Biochemist: The target is a MobA-like NTP transferase domain-containing protein from Bacillota: MKIDLIIPAAGFASRFPVNKLLYSLHGKCILEHVLDVVEQLDFHAIYVVTQYPEIKQLLSKRKAVCVWNPQPQKGLSSSLLVGLQECKDADAVMFLNGDMPYIKKESLVRMMVLASDEHIVCGRYQGMIQNPMLFPICYREELERLSGDRGAKGIALYHLESCRFVELSEKEVCDVDTLADIYEN

The starting minibinder is: QNPELQAKLNEAAGEAKKLYEAVVKGAEENKGLFKSDKERDKYLDKMFDLIYRQYSRAEKKLKEEAAQ

Co-folded model of the target and the binder:
């Protein structure tokens, strides 16, 4: 099964004083923590969707492919759509936020093992759907109808009978929104 | 493996789908009450979390009952 990964990385971090994906955490930037994990896995392709030249430069040395979003102000859905346009030879697509530096390889492997041509595979923590989320390509048209800052969570919710879940730990679901999030962990 | 459990889980998913449709329709019919499309999207995300939480509680209860 060919699984493509889309990492939206073009968003605006209003609560963070700098571009948070480039902020150093334990000797690497936050995005690099995610990339180091996902580049160990058997993804067919890894796309990082960005508007930031610094992220493009970072990716020039990595397996992940830089994809440019010319209009990221249209919201998260625009980055997902731009990434999805690259996934022409995939059987399934995974969405993973670039601000989850503690995501574990083992959790992603469990999600990829559950991948099929029928089931949506979602992360879950304390009864809440989390990224990452993996969609069989038959959901392409529904994904293409996303708009604004809405992610794919609503599609999973509409098709709960088709969902399978992988439990994530509290640390794994920690996304970095503020400098306090960095130092409290 | 448990057809009776799976049927009950599908019913719970069907209820979540009905709530999803009602929330989306309500947000569309009342779009003028939101300050912006961004605030509407935040509202929808929160409502989707609540719908899923209700489903997750039902799922847990059904699985516990099936294990007895």
């Amino acid at each position: 099964m060919k699984i493509d990964l889309i990492i939206p990385a073009a968003g605006f971090a209003s609560r963070f004083p700098v571009n948070k994906l480039l902020y150093s955490l334990h000797g690497k930037c936050i995005l690099e923590h995610v990339l180091d994990v996902v580049e160990q896995l058997d993804f067919h392709a890894i796309y990082v969707v960005t508007q930031y030249p610094e992220i493009k430069q970072l990716l020039s040395k990595r397996k992940a492919v830089c994809v440019w979003n010319p209009q990221p102000q249209k919201g998260l859905s625009s980055s997902l759509l731009v990434g999805l346009q690259e996934c022409k030879d995939a059987d399934a697509v995974m969405f993973l936020n670039g601000d989850m530096p503690y995501i574990k390889k083992e959790s992603l492997v469990r999600m990829m093992v559950l991948a099929s041509d029928e089931h949506i595979v979602c992360g879950r923590y304390q009864g809440m759907i989390q990224n990452p989320m993996l969609f069989p390509i038959c959901y392409r048209e529904e994904l293409e109808r996303l708009s604004g800052d809405r992610g794919a969570k609503g599609i999973a919710l509409y098709h709960l009978e088709s969902c399978r879940f992988v439990e994530l730990s509290e640390k794994e679901v920690c996304d970095v929104d503020t400098l306090a999030d960095i130092y409290e962990n | 493996q448990n057809p009776e459990l799976q049927a009950k889980l599908n019913e719970a998913a069907g209820e979540a789908k009905k709530l999803y449709e009602a929330v989306v329709k309500g947000a569309e019919e009342n779009k003028g009450l939101f300050k912006s499309d961004k605030e509407r999207d935040k509202y929808l995300d929160k409502m989707f979390d609540l719908i899923y939480r209700q489903y997750s509680r039902a799922e847990k209860k059904l699985k516990e009952e099936a294990a007895q």

Structural biologist: Every structure, and every gain, loss or lack of change in binding, is computed rather than measured.

Biochemist: Binder Glu21 hydrogen-bonds to target Tyr158, Phe48 rests on target Gly154 and Leu157, and Glu59 forms a salt bridge with target Arg124. Is p.Glu21Asp/p.Phe48Leu/p.Glu59Trp predicted to improve or worsen binding?

Structural biologist: To worsen it. No reliable bound structure emerges. The smaller leucine and the lost charge pair are plausible costs, but their effects can't be separated.

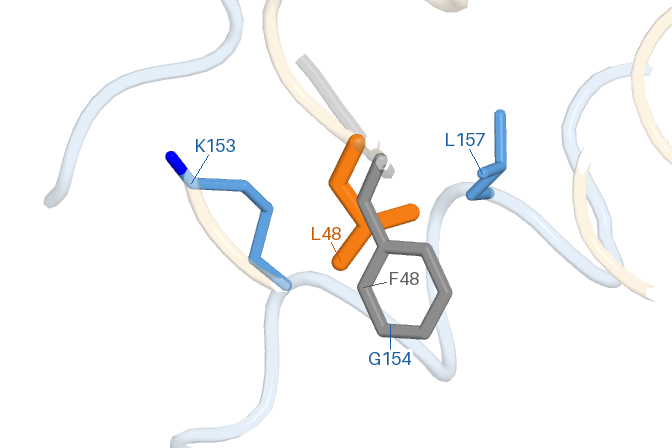
Binder p.Phe48Leu beside target Lys153, Gly154 and Leu157, with the old side chain gray, the new one orange and target residues blue. Throughout, dashed lines are the polar contacts of just the one model drawn; the discussion ignores those that don't recur across predictions.

Biochemist: Binder Arg53 and Ser56 only graze target Gly127, while Tyr55 leans on target Leu160. Does the p.Arg53Gln/p.Tyr55Met/p.Ser56Lys variant weaken or strengthen the modelled association?

Structural biologist: It weakens it, and the binder's predicted placement becomes uncertain. Flexible methionine may cover Leu160 less well than a ring, though either accompanying substitution could be responsible.

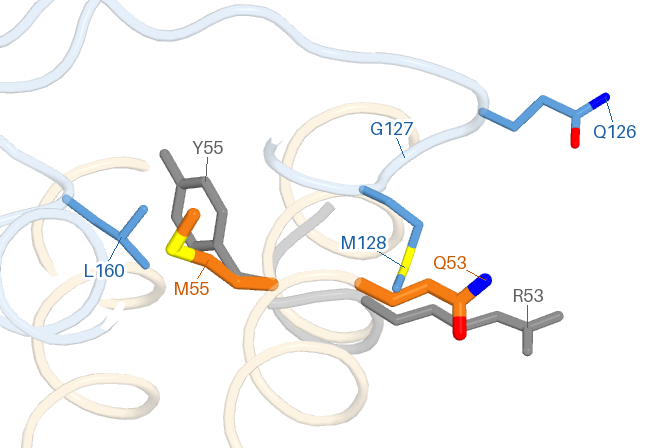
Binder p.Tyr55Met/p.Arg53Gln, overlaid on the earlier pose, near target Gln126, Gly127, Met128 and Leu160.

Biochemist: Hypothetically, would p.Arg53His alone, at that glancing contact with target Gly127, make binding worse or better?

Structural biologist: Neither, by prediction, so the starting design remains the baseline. Histidine makes no consistent target contact, suggesting that the arginine contributes little.

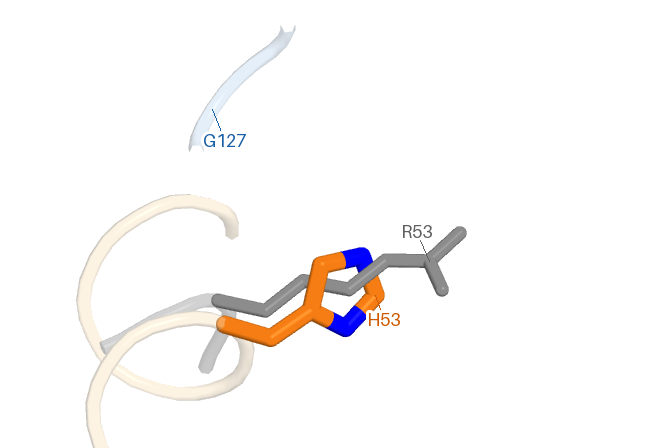
Binder p.Arg53His beside target Gly127.

Biochemist: Binder Lys17 lies against target Tyr158 and pairs with target Glu161. Can you tell me whether p.Lys17Leu improves or worsens binding?

Structural biologist: It worsens predicted binding, leaving no dependable pose. Leucine offers hydrocarbon for packing but cannot form a salt bridge, so the positive charge probably matters.

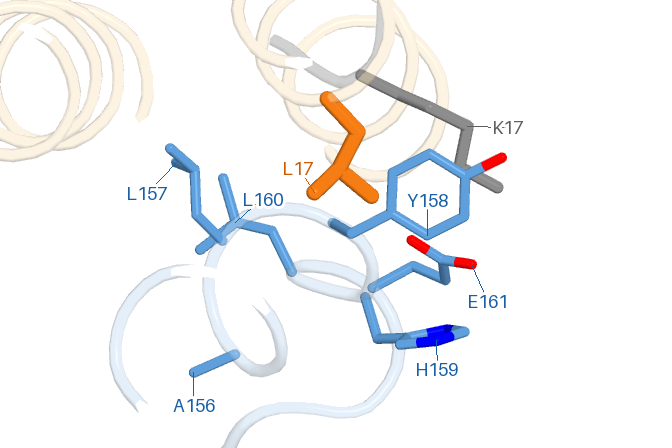
Binder p.Lys17Leu, overlaid on the earlier pose, near target Tyr158, Glu161 and their neighbours.

Biochemist: Binder Asp45 forms a salt bridge with target Lys153. Does p.Asp45Gln weaken or strengthen the association?

Structural biologist: It is expected to weaken it. The new contacts are unclear, but a neutral amide is probably a poorer partner for lysine than a carboxylate is.

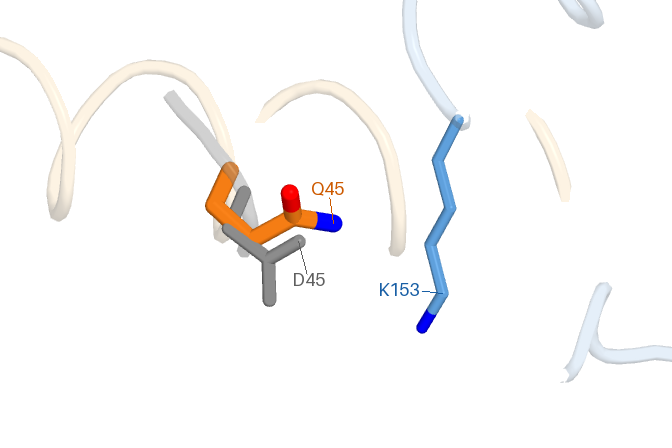
Binder p.Asp45Gln beside target Lys153.

Biochemist: Binder Asp41 hydrogen-bonds to the target's Asp149 backbone and pairs with its Arg150. Would p.Lys17Ile/p.Asp41His/p.Tyr55Val, which also changes the residues touching target Tyr158, Glu161 and Leu160, make binding worse or better?

Structural biologist: Worse, in the prediction, with no convincing placement. Losing both charge pairs and an aromatic ring could explain it, but no substitution can be singled out.

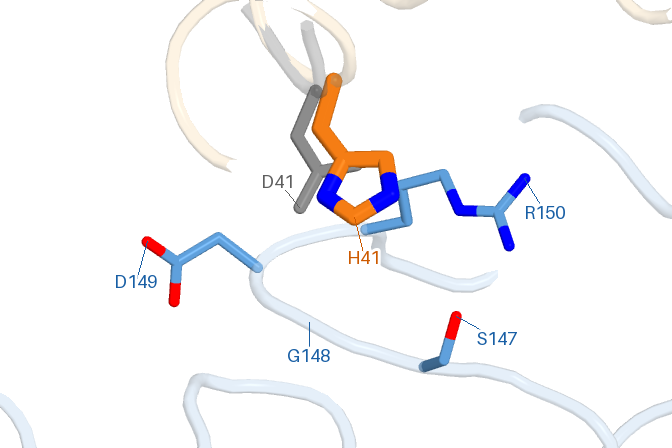
Binder p.Asp41His, overlaid on the earlier pose, near target Ser147, Gly148, Asp149 and Arg150.

Biochemist: Binder Ile51 sits against target Leu157. Does p.Ile51Val improve or worsen binding?

Structural biologist: It worsens computed binding, and the pose is unresolved. Valine is similarly branched but one carbon smaller, so it may fall short of Leu157.

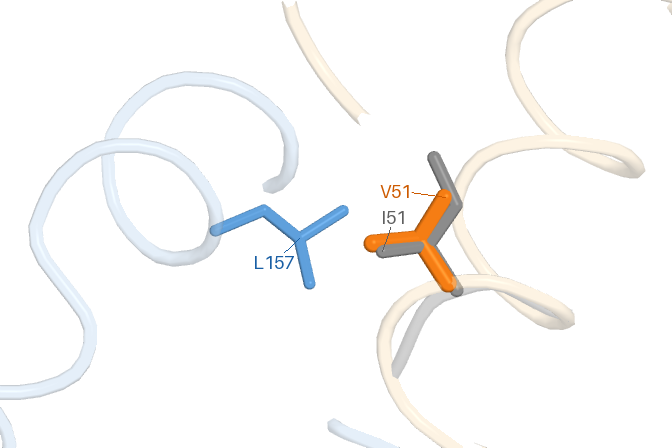
Binder p.Ile51Val beside target Leu157.

Biochemist: Binder Lys38 skims target Asp149, and Asp49 touches target Met128 and pairs with Lys153. Binder Tyr52 hydrogen-bonds to the target's Arg124 and contacts its Gly127, Met128, Ile129, Leu157, Leu160 and Phe165. Does p.Lys38Glu/p.Asp49Phe/p.Tyr52Trp weaken or strengthen the association?

Structural biologist: It weakens the predicted association, and no trustworthy complex results. Glutamate may repel Asp149, phenylalanine cannot keep the salt bridge, and tryptophan may crowd its surroundings.

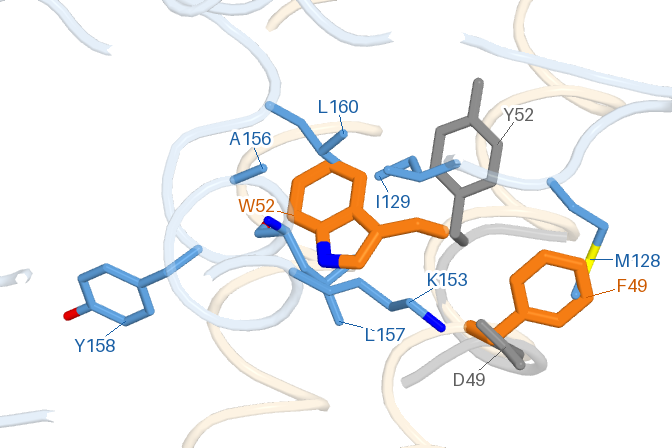
Binder p.Tyr52Trp/p.Asp49Phe, overlaid on the earlier pose, near target residues including Met128, Ile129, Lys153 and Leu157.

Biochemist: Binder Ala13 nestles against target Leu160 and Glu161. Would p.Ala13Asn make binding worse or better?

Structural biologist: Worse, as modelled. The bound arrangement is uncertain, but a larger, polar side chain may fit poorly into this close contact.

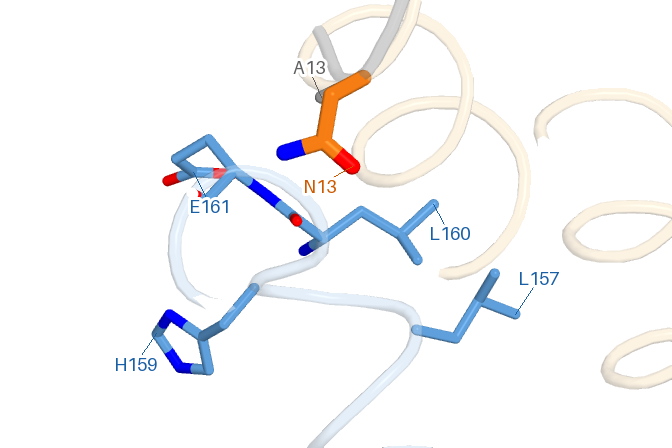
Binder p.Ala13Asn, overlaid on the earlier pose, near target Leu157, His159, Leu160 and Glu161.

Biochemist: Binder Glu21 both packs against and hydrogen-bonds to target Tyr158. Does p.Glu21Gly improve or worsen binding?

Structural biologist: It is predicted to worsen it, without a well-defined pose. Glycine has no side chain to offer Tyr158 and may also loosen the binder's first helix.

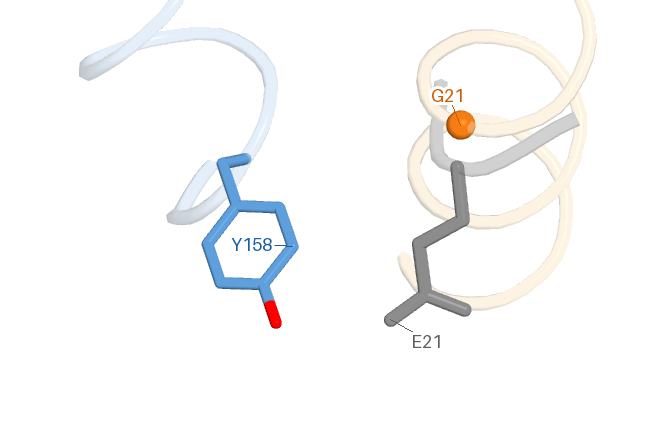
Binder p.Glu21Gly beside target Tyr158.

Biochemist: The p.Glu21Asp/p.Lys38Arg/p.Arg53Ala variant changes that same partner of Tyr158, plus the binder residues brushing target Asp149 and Gly127. Does it weaken or strengthen the association?

Structural biologist: It strengthens the computed association and becomes the baseline. Asp21 keeps the hydrogen bond and packing with Tyr158, Arg38 gains a salt bridge to Asp149, and Ala53 still only grazes Gly127. The new bridge is a plausible cause, though this variant doesn't isolate it.

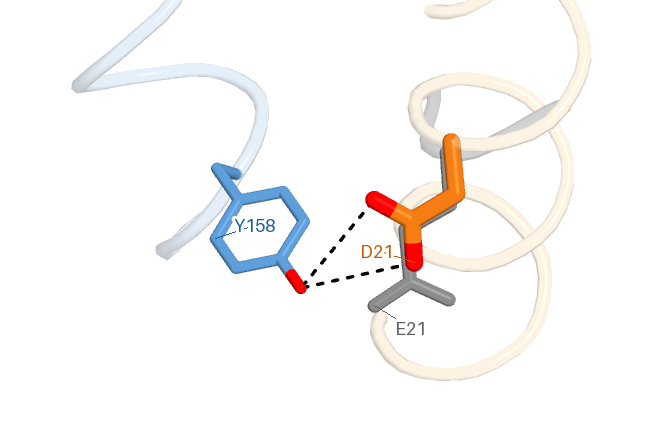
Binder p.Glu21Asp beside target Tyr158.

Biochemist: Binder Tyr20 and Phe48 both cover target Gly154 and Leu157, with Tyr20 also reaching target Tyr158, while Ala13 meets target Leu160 and Glu161. Would p.Ala13His/p.Tyr20Ile/p.Phe48Tyr make binding worse or better?

Structural biologist: Worse than the new baseline, by prediction, and the binder shifts. His13 hydrogen-bonds to the target backbone at Leu157 and Tyr158, Tyr48 does so at Arg150, and Ile20 trades Gly154 for Arg150. Binder Asp21 and Val24 also pick up Arg150, but Asp41 loses its hold on target Asp149 and Arg150, and Tyr52 its packing against target Arg124. The added contacts apparently don't compensate.

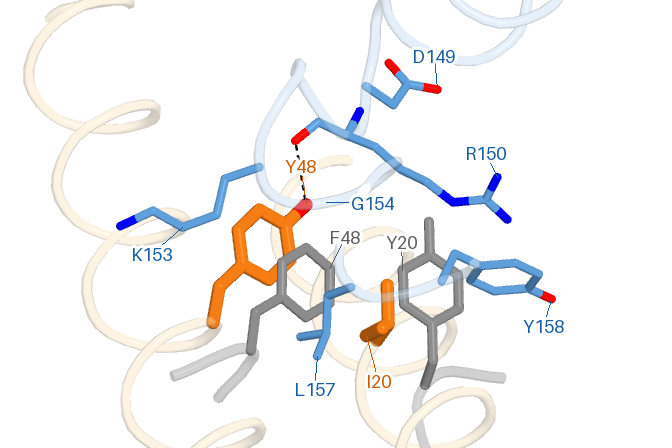
Binder p.Phe48Tyr/p.Tyr20Ile near target Asp149, Arg150, Lys153, Gly154, Leu157 and Tyr158.

Biochemist: In the baseline, Tyr20 covers that same patch, Arg38 pairs with target Asp149, and Ile51 touches target Leu157. Does p.Tyr20Ser/p.Arg38Lys/p.Ile51Leu improve or worsen binding?

Structural biologist: It greatly worsens predicted binding, with no credible pose. Serine probably leaves the patch uncovered, although the other substitutions may also disturb the salt bridge and packing.

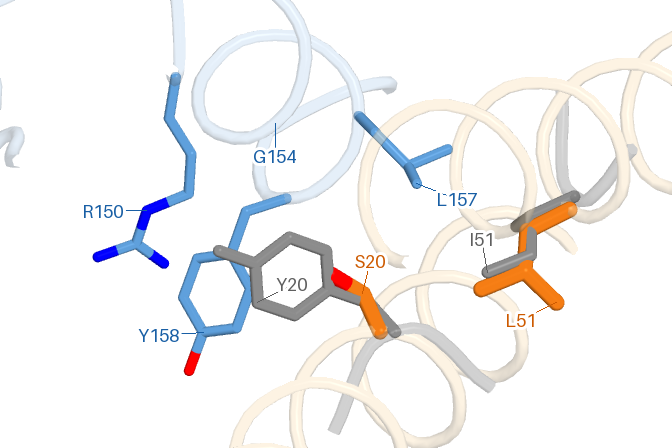
Binder p.Tyr20Ser/p.Ile51Leu near target Arg150, Gly154, Leu157 and Tyr158.

Biochemist: Binder Lys17 still contacts target Tyr158 and Glu161. Does p.Lys17Arg weaken or strengthen the association?

Structural biologist: It strengthens it in the model and joins the baseline. Arg17 preserves the packing and salt bridge and adds a hydrogen bond to the Tyr158 backbone. Its broad guanidinium group probably serves both partners at once, which leucine and isoleucine cannot do.

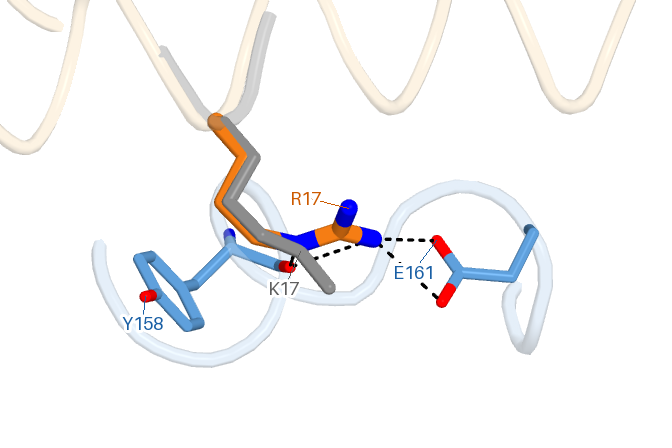
Binder p.Lys17Arg beside target Tyr158 and Glu161.

Biochemist: Binder Asp45 pairs with target Lys153, Tyr52 spans the target surface around Arg124 and Ile129, and Tyr55 meets target Leu160. Would p.Asp45Tyr/p.Tyr52Trp/p.Tyr55Gln make binding worse or better?

Structural biologist: Far worse, as computed, and the binder can't be placed reliably. A lost charge pair, crowding by tryptophan and poorer cover for Leu160 could each contribute.

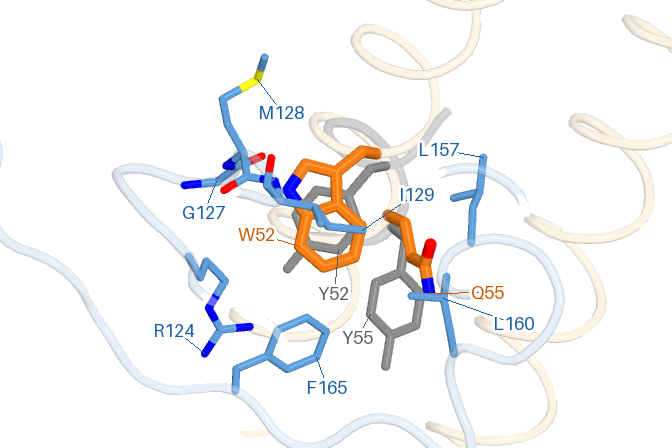
Binder p.Tyr52Trp/p.Tyr55Gln, overlaid on the earlier pose, near target residues including Arg124, Ile129, Leu160 and Phe165.

Biochemist: Binder Asp41 hydrogen-bonds to the target's Asp149 backbone and rests against its Arg150. Does p.Asp41Tyr improve or worsen binding?

Structural biologist: It sharply worsens predicted binding. Tyr41 lies against target Gly148 and Asp149 without that hydrogen bond. Binder Arg38 loses its bridge to Asp149, although binder Arg40 gains one and Leu44 adds packing there. This loop seems to suit a short hydrogen-bond acceptor better than a ring.

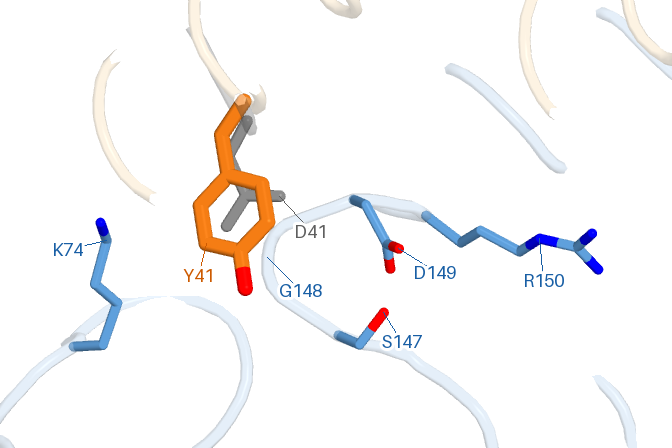
Binder p.Asp41Tyr near target Lys74, Ser147, Gly148, Asp149 and Arg150.

Biochemist: Binder Tyr52 has its hydrogen bond to target Arg124 and its broad packing, including target Met128, Ile129, Leu157 and Phe165. Does p.Tyr52Ala weaken or strengthen the association?

Structural biologist: It greatly strengthens the predicted association and is carried forward. Ala52 touches only Ile129, but binder Ala53 now makes a backbone-to-backbone hydrogen bond with target Gly127, and binder Ser56 settles against that glycine. Despite its many contacts, tyrosine may have held the helix away from the loop. That would also fit the poor showing of the variants containing Trp52.

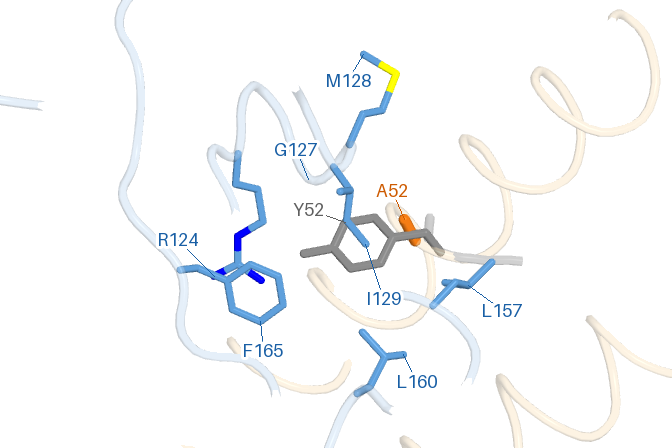
Binder p.Tyr52Ala near target Arg124, Gly127, Met128, Ile129, Leu157, Leu160 and Phe165.

Biochemist: With binder Ser56 against target Gly127, would p.Ser56Tyr make binding worse or better?

Structural biologist: Neither; it looks neutral in the prediction, so serine stays. Tyr56 reaches target Arg124, Gln126 and Gly127, but binder Ala53 loses its backbone hydrogen bond. The gain and loss may cancel.

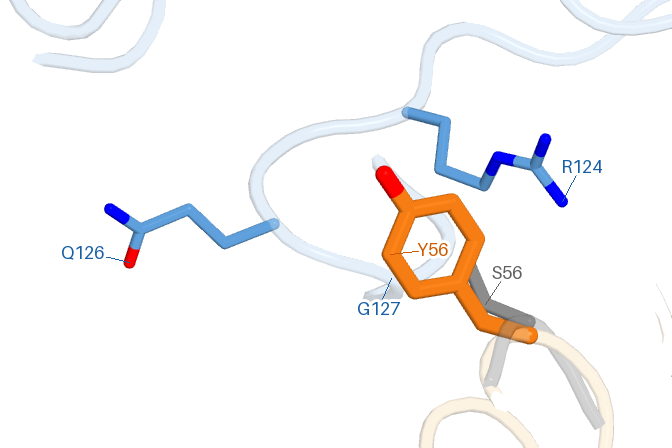
Binder p.Ser56Tyr beside target Arg124, Gln126 and Gly127.

Biochemist: Which design comes out best overall?

Structural biologist: The one carrying p.Lys17Arg/p.Glu21Asp/p.Lys38Arg/p.Tyr52Ala/p.Arg53Ala. It has a confidently modelled interface and is predicted to bind far better than the start: QNPELQAKLNEAAGEARKLYDAVVKGAEENKGLFKSDRERDKYLDKMFDLIAAQYSRAEKKLKEEAAQ

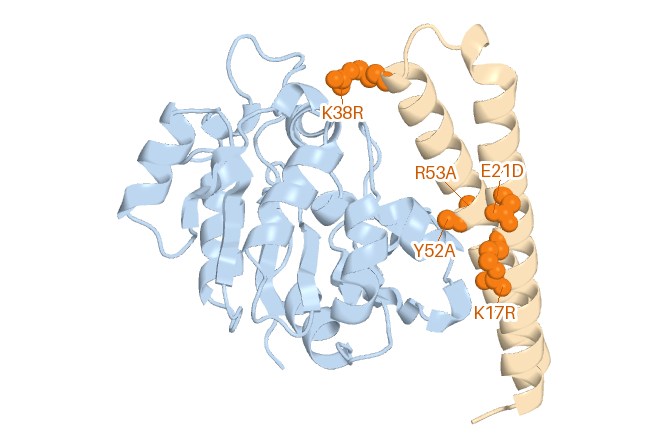
The whole final complex, with the target pale blue, the binder pale orange and side chains that differ from the start as orange spheres.

Biochemist: So what does this target want from a binder?

Structural biologist: The predictions favor hydrophobic cover for the target helix bearing Gly154, Leu157, Tyr158 and Leu160. The binder supplies small Ala13, Ile51 and the rings of Tyr20, Phe48 and Tyr55, though those rings are only varied in combinations.

Around that patch, they favor binder arginines at 17 and 38 facing target Glu161 and Asp149, aspartates at 45 and 49 facing target Lys153, and Glu59 facing target Arg124. Binder Asp21 meets target Tyr158, and Asp41 holds the target's Asp149 backbone. Among these, single substitutions most directly support Arg17, Asp41 and Asp45.

They strongly favor alanine at binder position 52, apparently because it lets the helix approach target Gly127. They disfavor bulk at binder positions 13, 41 and 52, glycine at 21, shortening Ile51, and removing the charges that pair with the target.